The starting design was an antibody Fv set against a NIPSNAP domain-containing protein from Xanthobacteraceae.

Target sequence: MIVEERTYILHTYASVNEYLAIYASEGLPVQLEVLGGFLGYFSTEIGVQNQLVHLWGYENLEVRRERRAKLAQQPAWQACLKKIRPMIMTMENRIMIPTAFSPLPGALMHRADPS

Starting Fv: VH: EVQLQESGPSLVKPSQTLSLTCSVTGDSVTRNFWSWIRKFPGNKLEYMGYIDVLGKAHYHPSLKSRISITRDTSKNQHYLQLSSVTTEDTATYYCANLAGKYWGEGTLVTVSA VL: DIVLTQSPATLSVTPGDSVSLSCRASQSISSSLHWYQQKSHESPRLLIKYADERLSGIPSRFSGSGSGTDFTLSINSVETEDFGMYFCQQTYSEPRTFGGGTKLEIK

Here is the predicted structure of the unmutated complex.
Amino acid sequence: MIVEERTYILHTYASVNEYLAIYASEGLPVQLEVLGGFLGYFSTEIGVQNQLVHLWGYENLEVRRERRAKLAQQPAWQACLKKIRPMIMTMENRIMIPTAFSPLPGALMHRADPS
Amino acid sequence: EVQLQESGPSLVKPSQTLSLTCSVTGDSVTRNFWSWIRKFPGNKLEYMGYIDVLGKAHYHPSLKSRISITRDTSKNQHYLQLSSVTTEDTATYYCANLAGKYWGEGTLVTVSA
Amino acid sequence: DIVLTQSPATLSVTPGDSVSLSCRASQSISSSLHWYQQKSHESPRLLIKYADERLSGIPSRFSGSGSGTDFTLSINSVETEDFGMYFCQQTYSEPRTFGGGTKLEIK
């Protein structure tokens, strides 16, 4: 299992609250359906301003590649991107391996199935 | 462990408003996208709409003029209201999350004079 | 609205047979096609999402394939617990729509 950390920094003229309102309504539902494995979405209070950090779990890198390719094909995601991408100044990611004591949901080993 | 349960009247008269409640346990109503689906006699499924994490509702265009989906975060419930019902609204109504992983048991609602 | 046409409407088989259920979309929906099972007196159960991704806990005898307009759910060696209704659903374009269903029944 892997965890992807994605870090965005918005332009100084962009509003984090406006970004989050658009994303939560229009982008997040698509990503939850396509990607699964959502762990959290954070705004930075102290540190780099206008920074967002979000975490996603996948079984492996191949599953991540396939799901992100499917995400890119979704019209609703493309529409959301047209609104939020101009707000984003930089994007970075990290692929991390959870330790055995990480308190992750059991579902993270499988795309969209824990019950 | 997420569980959904529909509740409401099983019989509604034409022109009245159908009102259903979905009770959510094992998750917060604010942490998911909650939807309503109905199954007509003859096994036809219709997706009705959903409520997003900000509390904004998104509706099937054919129902937009008479549907309302809302939530109550303190009770951990979300609601369906369908106004001006006719016998054609007779169906089993399900609540589910948007991704379709969790479903309620369904409740049959009959619209009859 | 995108129309999903499922065929056959009914499929009668003996346990142990392998079967394929068809779902055809009225326009391309890429891979945004999902398969549900609904047994008598039960709620729908999601089996396959995005054409070919089997959910955890779903037996490996279920598989999905297809892209664009033509999609298939395959069941290799049907078991007695598999009898019931099967529905496809598209989420490519609003409104989300379901197919008319295929009933899988014992011969």

Numbering runs sequentially along each chain. The heavy chain lay along the helical stretch from target A21 to E33, with heavy-chain F33 against target L28, P29 and L32. The light chain bridged target E33 and V34 to the K70–P75 segment, forming salt bridges from light-chain R96 to target E33 and light-chain D52 to target K70. All structures and binding effects here were computed, not measured.

## Mutant 1: light-chain A51V + E53W

In CDR-L2, A51 had no stable target contact, and E53 grazed target R67 and K70. The predicted result was a major setback. No reliable pose emerged. Losing an acid beside two basic residues may have hurt, as may the added bulk.

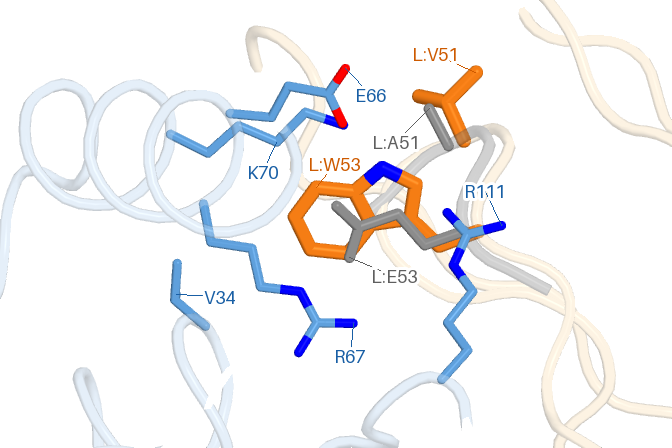
Light-chain A51V + E53W with target V34, E66, R67, K70 and R111, showing old side chains in gray, new ones in orange and target residues in blue. Throughout, dashed lines are the polar contacts of just the one model drawn; a bond that most other predictions lack is treated as absent in the text.

## Mutant 2: light-chain L55V + S56E

L55 brushed target D113, while S56 hydrogen-bonded to it and packed against it. Predicted binding trailed that of the parent sequence. V55 made no lasting contact, and E56 formed a salt bridge with target R111, which perhaps did not make up for leaving D113.

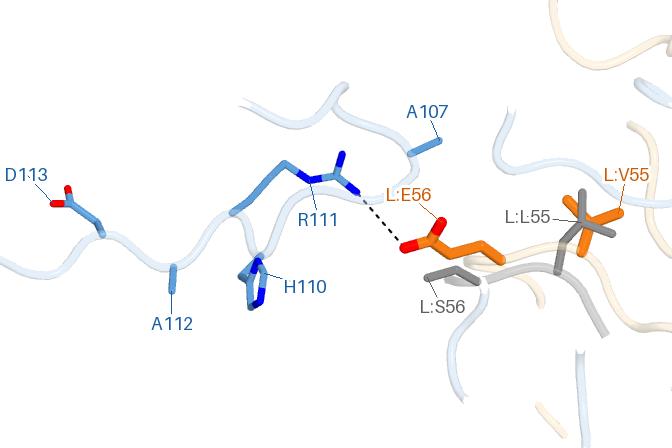
Light-chain L55V + S56E with target A107, H110, R111, A112 and D113.

## Mutant 3: heavy-chain F33Y + H58K + light-chain Y92W

F33 in CDR-H1 rested on target L28, P29 and L32, H58 in CDR-H2 skimmed target S25, and Y92 in CDR-L3 lay on target P75. Together the substitutions strengthened modelled binding, and this became the parent sequence.

Y33 still packed on target P29 and L32 and added a hydrogen bond to the target A24 backbone. W92 covered target Q73 as well as P75, while K58 lightly touched target S25 and E26. The new hydroxyl and the broader ring were both plausible contributors.

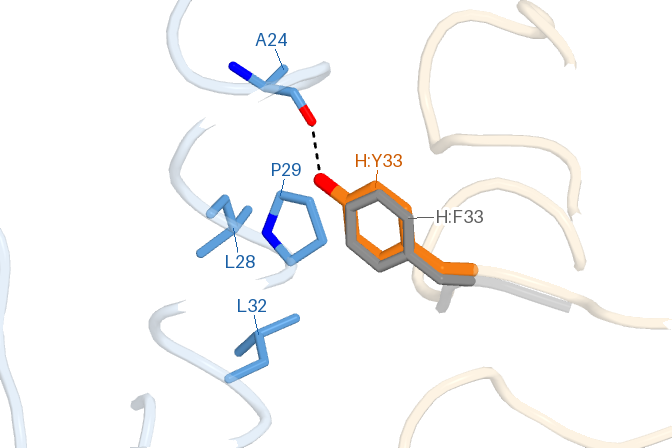
Heavy-chain F33Y with target A24, L28, P29 and L32.

## Mutant 4: heavy-chain Y33T + light-chain W92R

These replaced the rings sitting on target P29 and L32 (Y33) and on target Q73 and P75 (W92). The expected effect on affinity was strongly detrimental.

T33 hardly reached the helix, and R92 kept only target P75. The Fv shifted, gaining some packing elsewhere but losing the hydrogen bond from light-chain S30 to target Q73. Threonine was probably too short to replace both tyrosine's ring and its backbone hydrogen bond.

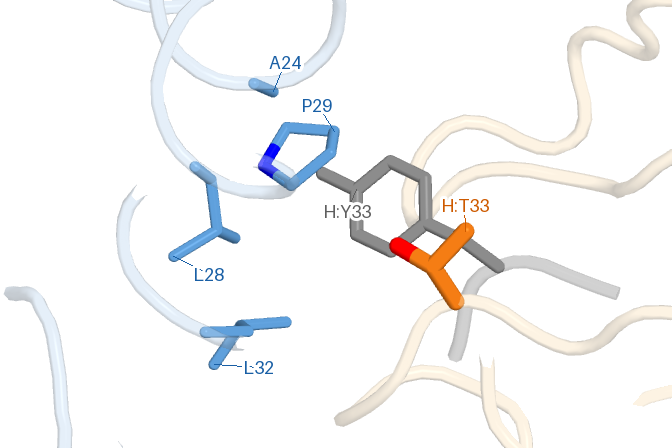
Heavy-chain Y33T with target A24, L28, P29 and L32.

## Mutant 5: heavy-chain D52Y + L98H

D52 in CDR-H2 hydrogen-bonded to target S25, and L98 in CDR-H3 made glancing contact with target P29 and E33. With both substituted, predicted binding was far worse. The complex could not be placed confidently, possibly because the rings crowded the helix.

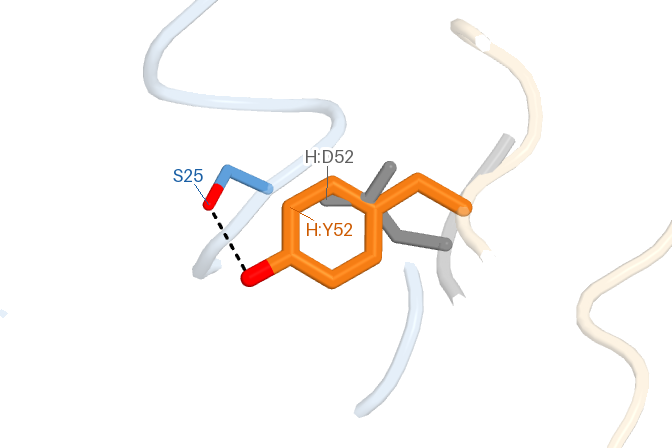
Heavy-chain D52Y with target S25.

## Mutant 6: heavy-chain Y33F + L54N + light-chain Y50R

Y33 held the target A24 backbone, L54 packed on target A21 and A24, and light-chain Y50 lay across target E33, V34 and K70. The calculation amounted to a severe setback, with no dependable pose. Three contact residues had changed at once, so the cause remained open.

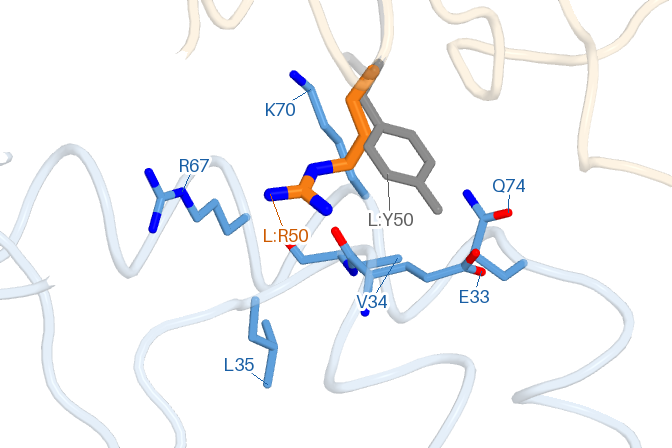
Light-chain Y50R, overlaid on the parent's pose, with target E33, V34, L35, R67, K70 and Q74.

## Mutant 7: heavy-chain L98F + light-chain R54T

L98 only just touched target P29 and E33, and R54 had no persistent target contact. This mutant fell far behind the parent sequence in predicted binding. Yet F98 packed on both target residues, and T54 stayed clear of the target, so the contacts did not explain the drop.

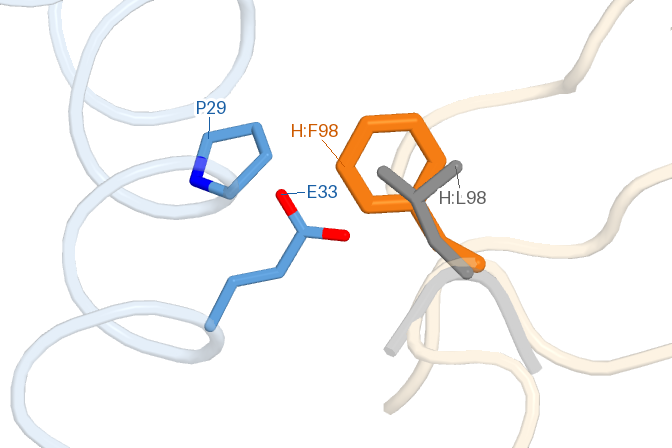
Heavy-chain L98F with target P29 and E33.

## Mutant 8: heavy-chain K56N + light-chain E53D

In the parent sequence, K56 hydrogen-bonded to target S25, and E53 formed salt bridges with target R67 and R111. The pair was predicted to strengthen binding and was carried forward.

N56 had no regular contact, and D53 kept only the R67 bridge. Heavy-chain A99 gained packing on target E33, though heavy-chain D52 lost its packing on target S25. An acid still suited this basic patch, but the contacts gave no clear reason for the gain.

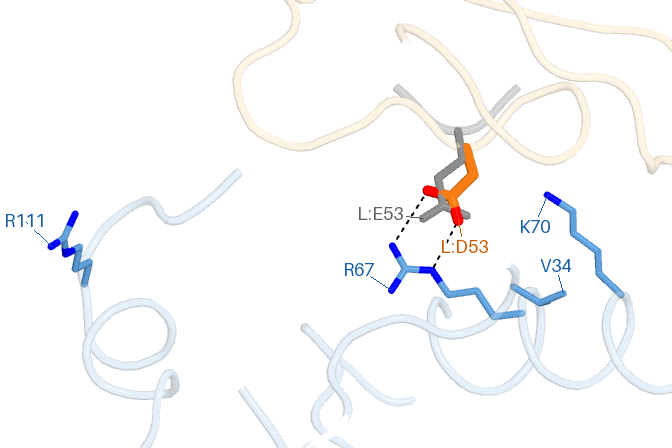
Light-chain E53D with target V34, R67, K70 and R111.

## Mutant 9: heavy-chain Y33F + light-chain A51G

Y33 now packed on target A24, L28, P29 and L32 and still hydrogen-bonded to the A24 backbone, while A51 had no steady partner. The computed effect on affinity was detrimental.

F33 kept the other packing but lost target A24 entirely, and G51 made no stable contact. The missing hydroxyl was a likely cause, although glycine could also have loosened CDR-L2.

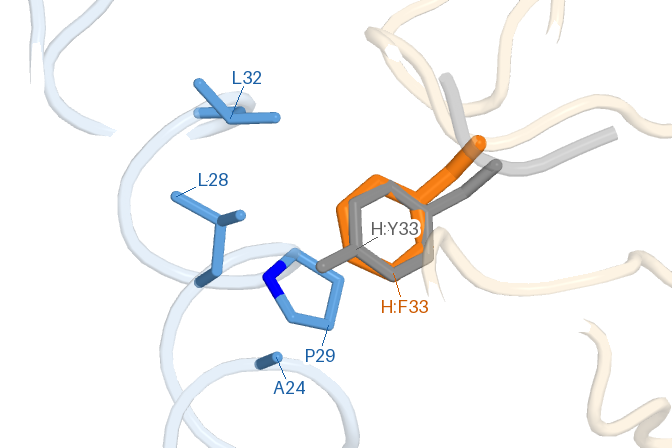
Heavy-chain Y33F with target A24, L28, P29 and L32.

## Mutant 10: heavy-chain L54D + light-chain R96Y

L54 covered target A21 and A24, and R96 paired with target E33. Modelled binding under these substitutions was much worse, and no convincing pose was found. Putting a charge against two alanines and removing a salt bridge could each have been costly.

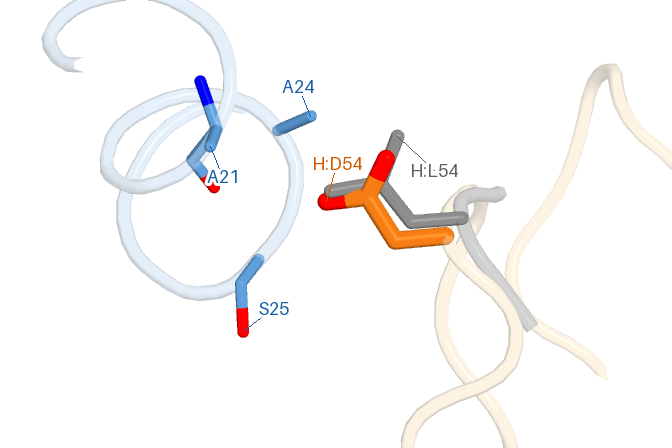
Heavy-chain L54D, overlaid on the parent's pose, with target A21, A24 and S25.

## Mutant 11: light-chain Y50R + R96Q

Y50 packed on target E33, V34 and K70, with a backbone hydrogen bond to K70, while R96 bridged to E33. The prediction was a large setback.

R50 took over the salt bridge and still touched target V34, but Q96 lost contact. The pose moved, with heavy-chain L98 and A99 coming off target E33. Relocating the positive charge apparently could not replace the original arrangement around that glutamate.

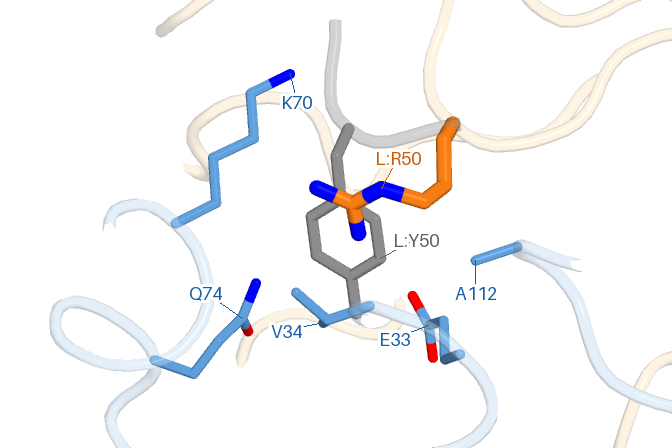
Light-chain Y50R with target E33, V34, K70, Q74 and A112.

## Mutant 12: heavy-chain Y50T + light-chain S31Y + S32Y

Heavy-chain Y50 grazed target S25 and P29. In CDR-L1, S31 brushed target K70, Q73 and Q74, and S32 hydrogen-bonded to Q74. Computed binding lagged far behind that of the parent sequence, without a trustworthy pose. Two tyrosines may not have fitted where the serines had been, though the heavy-chain substitution could also have mattered.

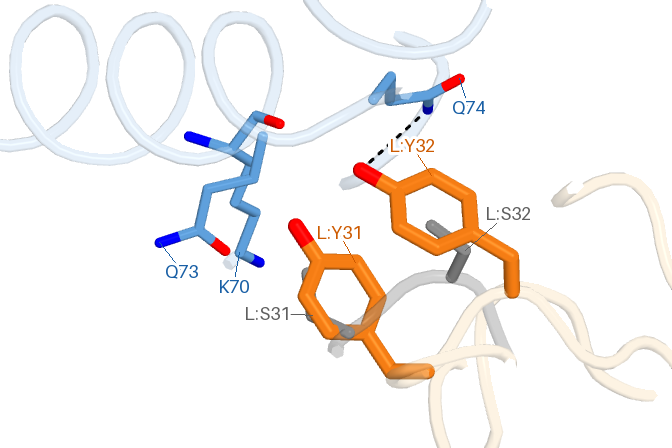
Light-chain S31Y + S32Y with target K70, Q73 and Q74.

## Mutant 13: heavy-chain Y33F + light-chain W92K

Y33 linked the target A24 backbone to the L28–L32 surface, and W92 rested on target Q73 and P75. The substitutions sharply weakened predicted binding and left no credible pose. The lost hydroxyl was again a suspect, as was a long basic side chain at 92, echoing mutant 4.

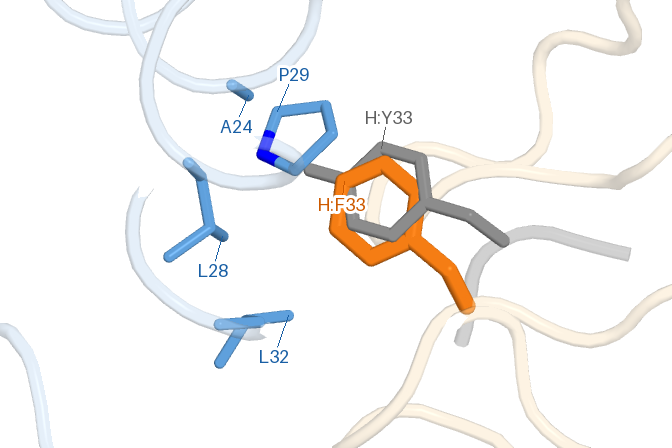
Heavy-chain Y33F with target A24, L28, P29 and L32.

## Mutant 14: light-chain D52N + W92S

Light-chain D52 formed a salt bridge with target K70, and W92 covered target Q73 and P75. The expected effect on affinity was beneficial, making this the parent sequence.

N52 hydrogen-bonded to target K70. S92 still packed on target P75 and added a backbone-to-backbone hydrogen bond with target A76. As the Fv shifted, heavy-chain Y50 bonded to the target S25 backbone and heavy-chain K58 formed a salt bridge with target E26, while packing on target A21, L28 and L32 was lost. The small serine may have let CDR-L3 approach more closely, though its effect was not separated from that of N52.

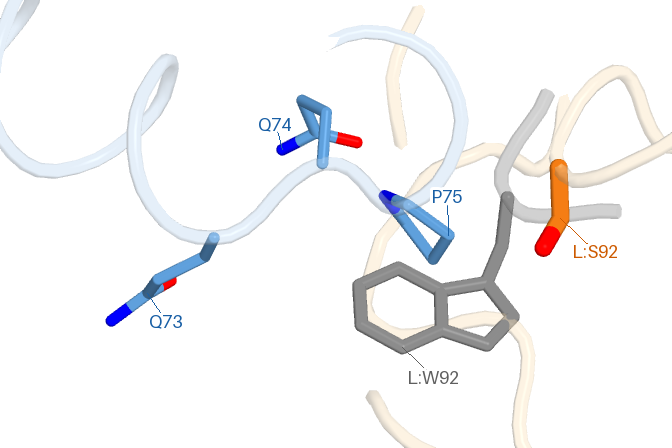
Light-chain W92S with target Q73, Q74 and P75.

## Mutant 15: light-chain S30L + Y50L

S30 hydrogen-bonded to the target Q73 backbone and touched P75. Y50 packed on target E33, V34 and Q74, with a backbone hydrogen bond to target K70. With two leucines there, predicted binding was far worse.

L30 packed on target Q73 and P75 without the hydrogen bond. L50 kept most of tyrosine's contacts, but target E33 lost its salt bridge with light-chain K49 and its packing with heavy-chain A99. Nonpolar contact seemed a poor exchange for these interactions.

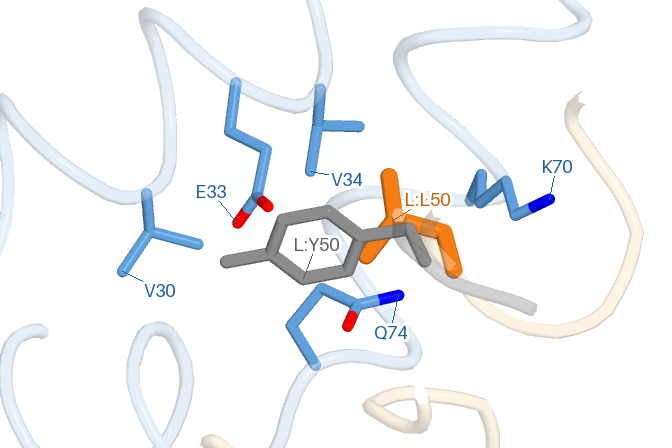
Light-chain Y50L with target V30, E33, V34, K70 and Q74.

## The resulting design

Mutant 14 was the best overall, with a confidently modelled interface and predicted binding far better than the start. It carried heavy-chain F33Y + K56N + H58K and light-chain D52N + E53D + Y92S.

Final Fv: VH: EVQLQESGPSLVKPSQTLSLTCSVTGDSVTRNYWSWIRKFPGNKLEYMGYIDVLGNAKYHPSLKSRISITRDTSKNQHYLQLSSVTTEDTATYYCANLAGKYWGEGTLVTVSA VL: DIVLTQSPATLSVTPGDSVSLSCRASQSISSSLHWYQQKSHESPRLLIKYANDRLSGIPSRFSGSGSGTDFTLSINSVETEDFGMYFCQQTSSEPRTFGGGTKLEIK

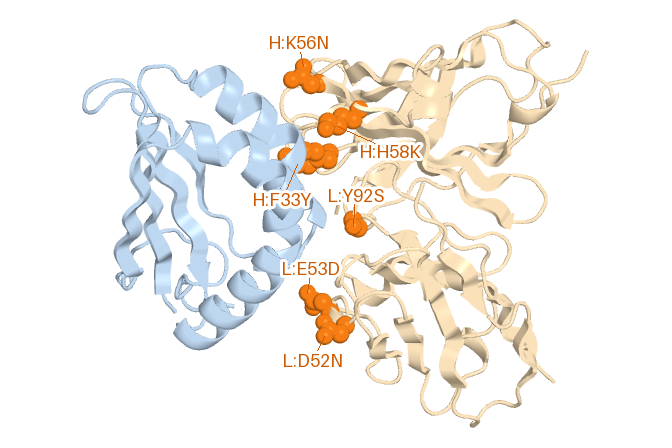
The whole final complex, with the target in pale blue, the binder in pale orange and side chains that differ from the start as orange spheres.

No substitution was tested alone, so these preferences are inferences. Along target A24–P29, the predictions favored tyrosine at heavy-chain 33, which both packed and hydrogen-bonded to the backbone. They also favored leucine at heavy-chain 54 against target A24, heavy-chain Y50 and D52 beside target S25, and a lysine at heavy-chain 58 within reach of target E26.

Around target E33, V34 and K70, they favored tyrosine at light-chain 50, a hydrogen-bonding partner at light-chain 52 and a positive charge for E33. Light-chain K49 supplied that charge in the final model, although both mutants lacking light-chain R96 fared badly. An acid at light-chain 53 suited nearby target R67. Along target Q73–A76, the favored residues were small and polar: serines at light-chain 30, 31, 32 and 92.

The predictions argued against phenylalanine or threonine at heavy-chain 33, polar replacements for heavy-chain L54, rings at heavy-chain 52 or 98, added bulk in CDR-L1, arginine or leucine at light-chain 50, and long basic side chains at light-chain 92.